# Nanobody substitutions against an AAA-ATPase-like domain

The target was an AAA-ATPase-like domain-containing protein from Bacteroidales, possibly a single domain of it, and the binder was a 125-residue nanobody.

Target sequence: MDCIVETPDYIYIFEFKLDGTADEALRQIEEKGYARPYESDERTLYKIGVSFSSQTGTIDGWKMQG

Starting nanobody: QVQLVESGGGLVQTGGSLRLSCAASGRTSSILAMGWFRQAPGKEREFVSSILVPIGLTFYANSVKGRFTISRDNAKNTVYLQMNSLKAEDTAVYYCAAIEPSKDSDSSEESYPYWGQGTQVTVSS

Folding the sequences together gives this model.
């Protein structure tokens, strides 16, 4: 798990993949259970996978799962 | 519920610089990402740059890397695009756009529900 950001309204869990996909990052958040500590939290929790390309400099982007 | 107002467009010579601003108002606490897109005459709108607000992560199209810098002033809910070493192919209408968090959002243009009016940037020799 790379980063958690908590705001008054939201919890964001970020996972990063170098030369992978945003979907792979999202799967890791799910498989590792990074959201489990927040099961009773009333705020909306979002999972965000972020992917980078080390070779092309092309932005692969990010994908959110709620 | 999010309104975006661009400013800073204009006429500039090749090799020059220009700074675009995008002021967000309304429910700005829910902004997940802000970005810049551009559309030249006769071309499809294309991604330029974006910032993933909660962590400050920035993204750039290959055509602008090293020349353009996106930044954000959280206190003013304003995003900037510093454009350096401008070229004729940078001539376009530049649009600011924003994303609120929602199920199945991503970094693609189709995920941006909020758009500004656009600001014209013209690069001449």
């Amino acid at each position: 798990m790379d980063c958690i950001v908590e705001t008054p309204d939201y919890i964001y869990i970020f996972e990063f993949k170098l030369d992978g996909t945003a979907d792979e990052a999202l799967r890791q958040i799910e498989e590792k259970g990074y959201a489990r500590p927040y099961e009773s939290d009333e705020r909306t929790l979002y999972k965000i996978g972020v992917s980078f390309s080390s070779q092309t400099g092309t932005i692969d982007g990010w994908k959110m799962q709620g | 519920q999010v309104q975006l107002v661009e400013s800073g467009g204009g006429l500039v010579q090749t090799g020059g610089s220009l700074r675009l601003s995008c002021a967000a108002s309304g429910r700005t606490s829910s902004i997940l990402a802000m970005g810049w897109f551009r559309q030249a005459p006769g071309k499809e709108r294309e991604f330029v740059s974006s910032i993933l607000v909660p962590i400050g992560l920035t993204f750039y199209a290959n055509s602008v890397k090293g020349r353009f810098t996106i930044s954000r002033d959280n206190a003013k809910n304003t995003v900037y695009l510093q454009m350096n070493s401008l070229k004729a192919e940078d001539t376009a209408v530049y649009y600011c756009a924003a994303i609120e968090p929602s199920k199945d959002s991503d970094s693609s243009e189709e995920s941006y529900p909020y758009w500004g009016q656009g600001t014209q940037v013209t690069v001449s020799s």

Numbering runs sequentially along each chain and follows no antibody scheme. All structures were modelled, and every effect on binding was judged computationally from the modelled interface, with nothing measured.

The starting design lay across a largely hydrophobic set of target strands. In CDR1, S30 touched target Y10, and L32 met Y12, W62 and M64. CDR2 covered target Y12, F14, F16, I59, G61 and W62. CDR3 ran beside the strand carrying target G61 to M64, pairing with its backbone through binder S105 and S107. Each mutant was made from and compared with the reference, the best design up to that point.

## 1. S107R

S107R, in CDR3, was predicted to be damaging. Serine had rested on target G61 and W62 and hydrogen-bonded to the W62 backbone. Arginine kept only the W62 packing, and the pose shifted, pulling binder L32 off target Y12 and M64. A long, positive side chain may fit poorly this close to target K63.

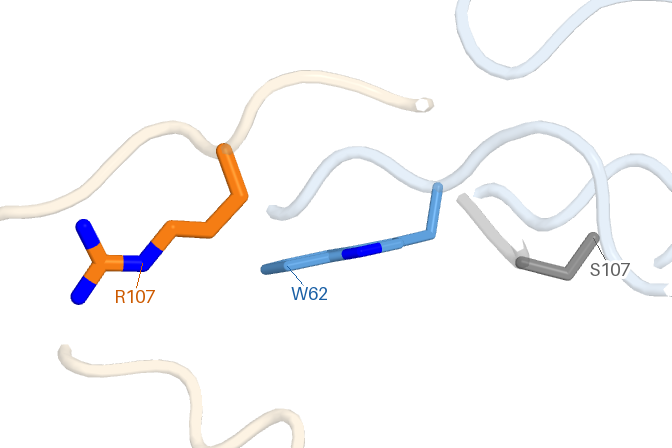
S107R by target W62, with the old binder laid onto the new pose, the old side chain gray, the new one orange and target residues blue. Dashes in these pictures mark polar contacts in a single prediction; the discussion ignores those that don't recur across predictions.

## 2. D106V

The prediction for D106V was severely damaging. The CDR3 aspartate had lain against target K63, and with valine no reliable pose emerged. Losing a negative charge beside the lysine is a plausible cause, although the modelled contact had been packing only.

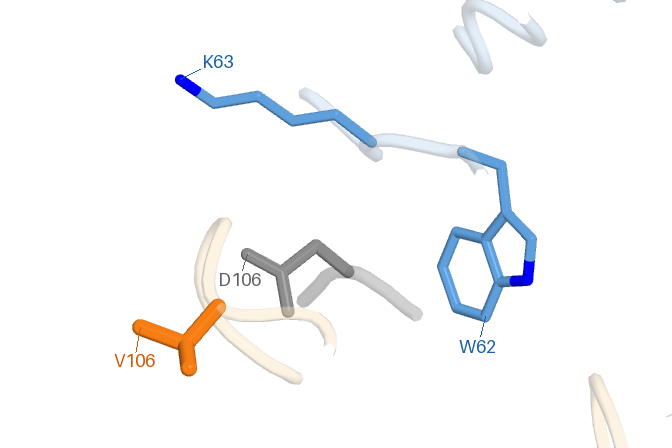
D106V laid onto the earlier design's pose, with target W62 and K63.

## 3. S102G

S102G was predicted to be tolerated. Serine and glycine alike only grazed target Y46 and M64, suggesting that this CDR3 side chain contributed little. Binder L57 lost contact with target F16 at no evident cost. The reference kept serine.

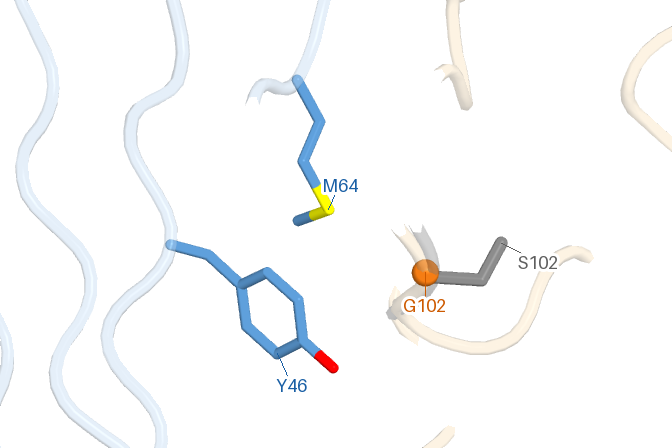
S102G with target Y46 and M64.

## 4. L32F

L32F was predicted to be advantageous and became the reference. Phenylalanine retained leucine's contacts with target Y12, W62 and M64 and also reached F14 and I48. Its broad ring probably filled this hydrophobic patch more completely. Elsewhere, the backbone of binder P101 gained a hydrogen bond to target Y46, while binder L52 left F14.

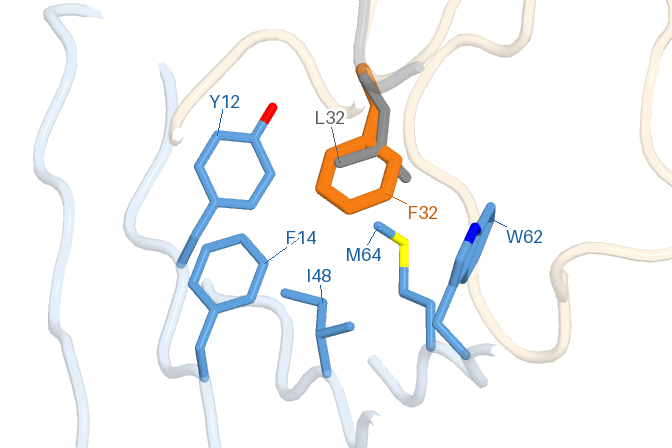
L32F among target Y12, F14, I48, W62 and M64.

## 5. S105V

Modelling found S105V advantageous, and it joined F32 in the reference. Valine preserved serine's backbone hydrogen bond with target M64 and added packing against W62 and M64. Being nonpolar and branched, it likely suited both those neighbours and the extended shape of a paired strand.

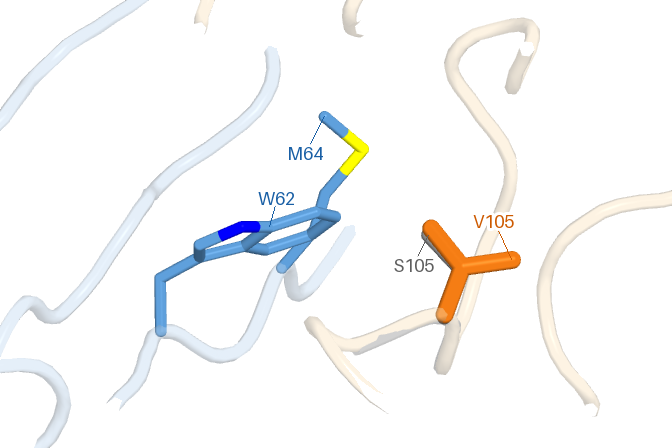
S105V with target W62 and M64.

## 6. D104G

D104G made no appreciable difference to the prediction and was not kept. This CDR3 position held target M64 through a bond between the two backbones, which glycine formed too. The acidic side chain therefore seemed dispensable.

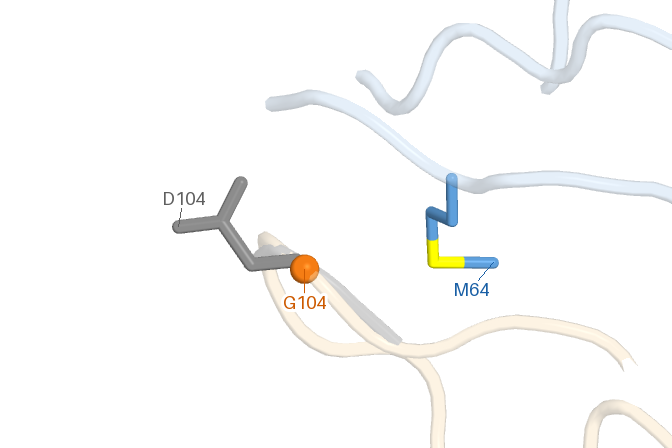
D104G beside target M64.

## 7. K103V

K103V was predicted to be neutral, so lysine stayed. It had brushed target Y46 and G66, and valine added only a glancing contact with M64. This part of CDR3 apparently sat too loosely on the target for a nonpolar group to help.

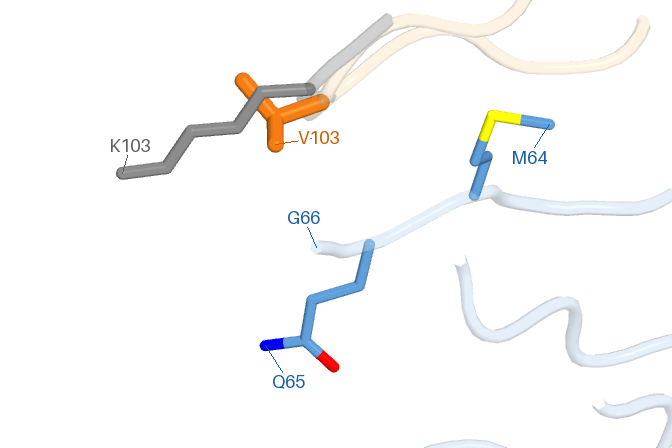
K103V near target M64, Q65 and G66.

## 8. D106F

D106F was predicted to be highly damaging. Aspartate's contact with target K63 gave way to a complex that could not be placed with confidence. Both a small and a large nonpolar residue had now failed here, pointing to a need for aspartate's charge or polarity, or for the loop shape it supported.

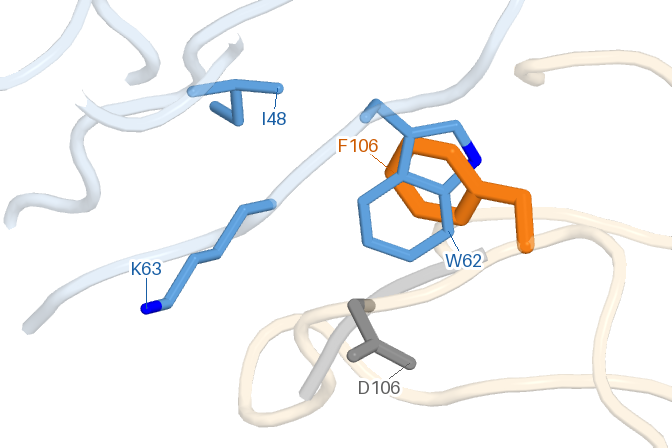
D106F laid onto the earlier design's pose, with target I48, W62 and K63.

## 9. F32L

The reversion F32L came out as strongly damaging in the model. Leucine still met target Y12, W62 and M64 but no longer reached F14 or I48. Binder P54 also lost target V5, and P101 lost Y12. Binder L52 regained F14, evidently too little to compensate. The ring thus appeared important with V105 present as well, and F32 remained.

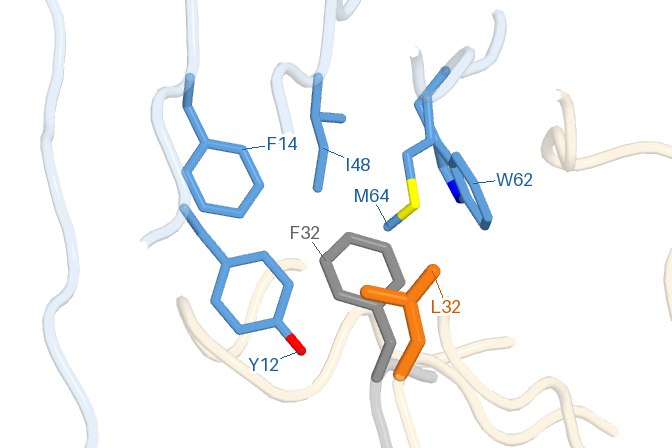
F32L among target Y12, F14, I48, W62 and M64.

## 10. I55N

I55N, in CDR2, was predicted to be tolerated and was not adopted. Asparagine lay on target F14 as isoleucine had. Binder L52 picked up F14 and L57 picked up target V50, while P101 lost Y12. Position 55 did not seem to require a hydrophobic residue, perhaps because its neighbours could compensate.

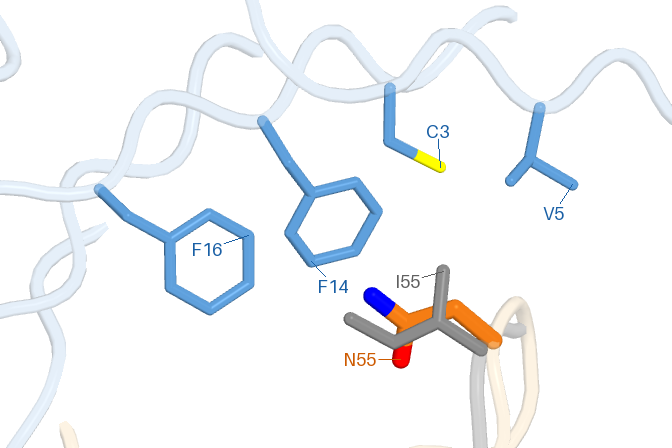
I55N with target C3, V5, F14 and F16.

## 11. S102D

With S102D, predicted binding was essentially unchanged, as was the reference. Aspartate skimmed target Y46 and M64 just as serine did, consistent with a peripheral position that had room for a charge.

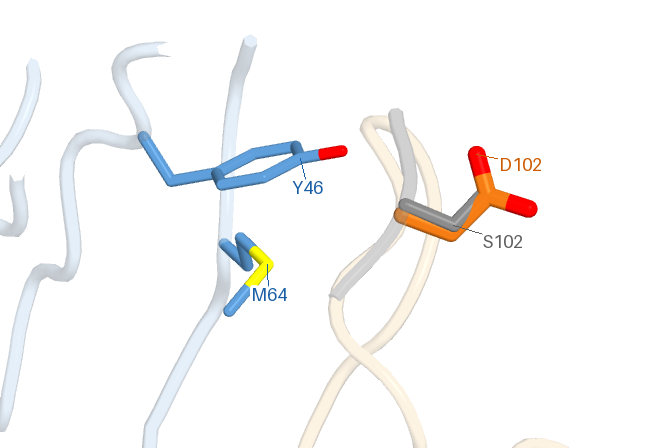
S102D with target Y46 and M64.

## 12. F59Y

F59Y was predicted to be advantageous and was carried forward with F32 and V105. The CDR2 ring stayed on target I59 and W62, gave up G61, and gained a hydrogen bond to W62, presumably through its new hydroxyl. Framework K65 of the binder also formed a hydrogen bond to the backbone of target T56. Adding polar anchors while retaining aromatic packing probably explained the gain.

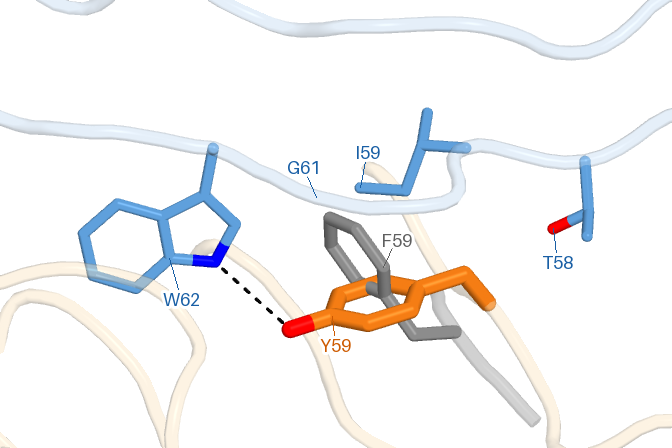
F59Y with target T58, I59, G61 and W62.

## 13. S30G

The model treated S30G as tolerated, and serine was retained. Removing this CDR1 side chain reduced the packing on target Y10 to a faint touch, so that contact was probably worth little.

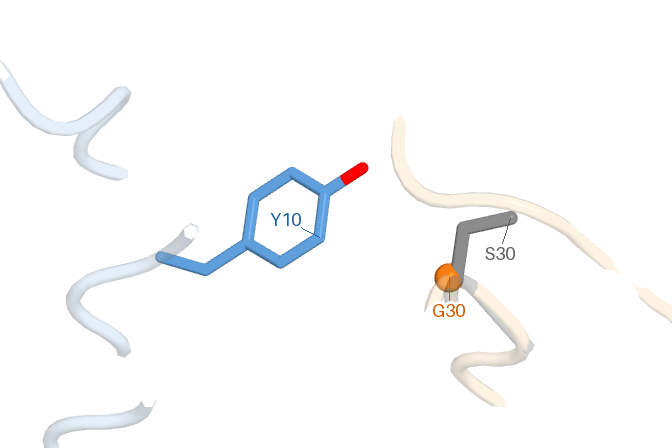
S30G beside target Y10.

## 14. S107D

S107D had no clear predicted effect and was not kept. Aspartate reproduced serine's packing on target G61 and W62 and both hydrogen bonds to the W62 backbone. Unlike arginine, this short, negative residue left the strand pairing intact.

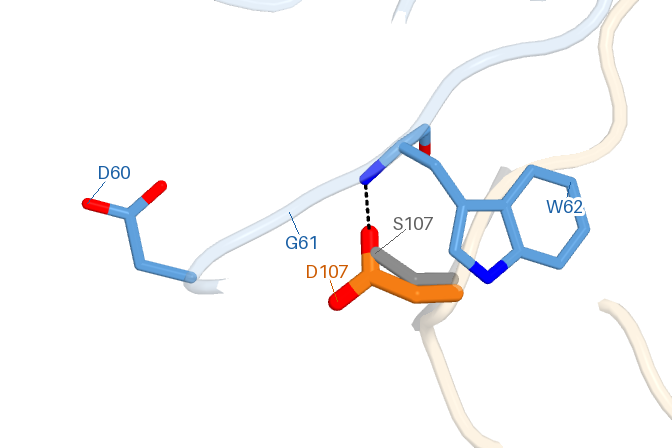
S107D with target D60, G61 and W62.

## 15. F32W

F32W was predicted to be damaging, leaving phenylalanine in place. Tryptophan reached the same target residues, Y12, F14, I48, W62 and M64. However, binder P54 lost target V5 and F14, even as the P101 backbone gained a hydrogen bond to Y46. The larger ring may have crowded CDR2 away, which would make phenylalanine the closest fit of the three sizes.

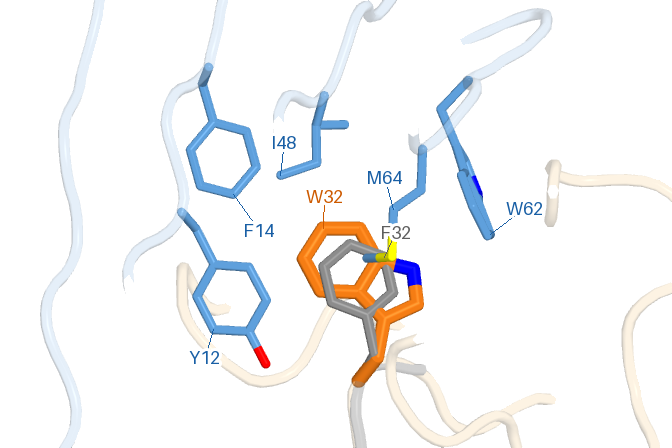
F32W among target Y12, F14, I48, W62 and M64.

## 16. S102D

Repeated on the reference containing Y59, S102D was again predicted to be tolerated. Neither residue made more than marginal contact with target Y46 and M64, and serine stayed.

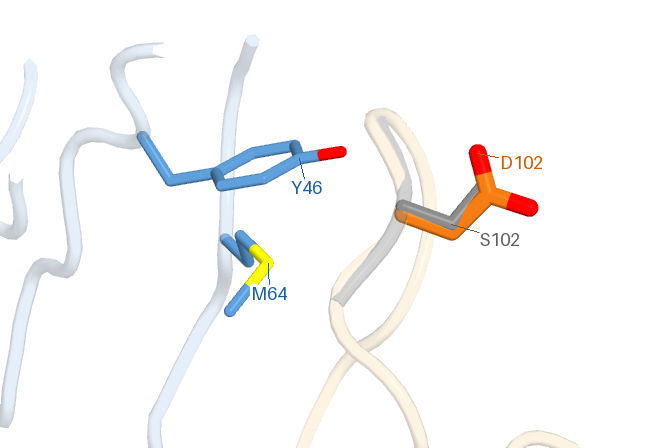
S102D alongside target Y46 and M64.

## 17. S107F

S107F was computed to be neutral and was not adopted. Phenylalanine lost serine's side-chain hydrogen bond but kept the backbone pairing with target W62 and packed along D60, G61 and W62. Binder L57 lost target F16, and P101 lost Y12. Bulk alone was therefore unlikely to explain arginine's result, since the two tolerated replacements differed greatly in size but both preserved the pairing.

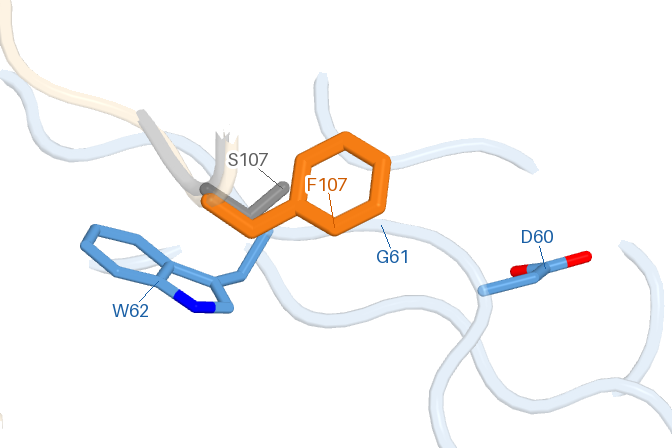
S107F with target D60, G61 and W62.

## The final design and what the target wants

The best design was L32F/F59Y/S105V. It was predicted to be far better than the start, with a confidently modelled interface.

Final nanobody: QVQLVESGGGLVQTGGSLRLSCAASGRTSSIFAMGWFRQAPGKEREFVSSILVPIGLTYYANSVKGRFTISRDNAKNTVYLQMNSLKAEDTAVYYCAAIEPSKDVDSSEESYPYWGQGTQVTVSS

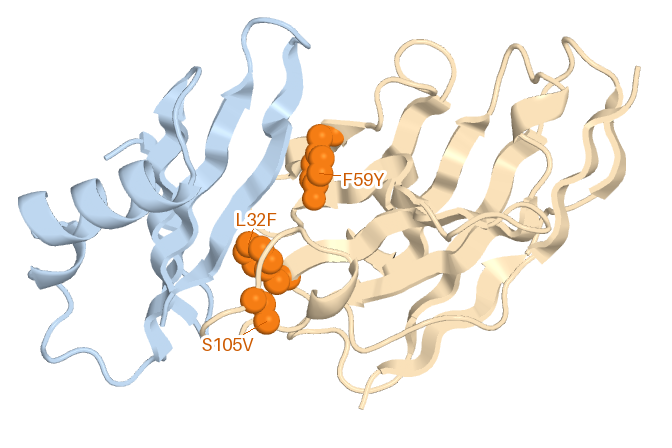
The whole final complex, with the target pale blue, the binder pale orange and the side chains differing from the start as orange spheres.

The predictions favored covering the target's hydrophobic face around W62 while pairing CDR3 with the backbone of W62 and M64. At binder position 32 they preferred phenylalanine, spanning target Y12, F14, I48, W62 and M64. Position 59 did best with tyrosine, which both packed on and hydrogen-bonded to W62, and position 105 with a compact hydrophobe, valine, against W62 and M64. Aspartate was favored at 106, beside target K63. Position 107 accepted serine, aspartate or phenylalanine, each of which maintained the backbone pairing.

Binder positions 30, 55, 102, 103 and 104 tolerated the substitutions tried but offered no gain. Binder L52, P54, L57, I99 and P101 also lined the interface and went untested. The predictions argued against a nonpolar residue at 106, arginine at 107, and either the smaller leucine or the larger tryptophan at 32.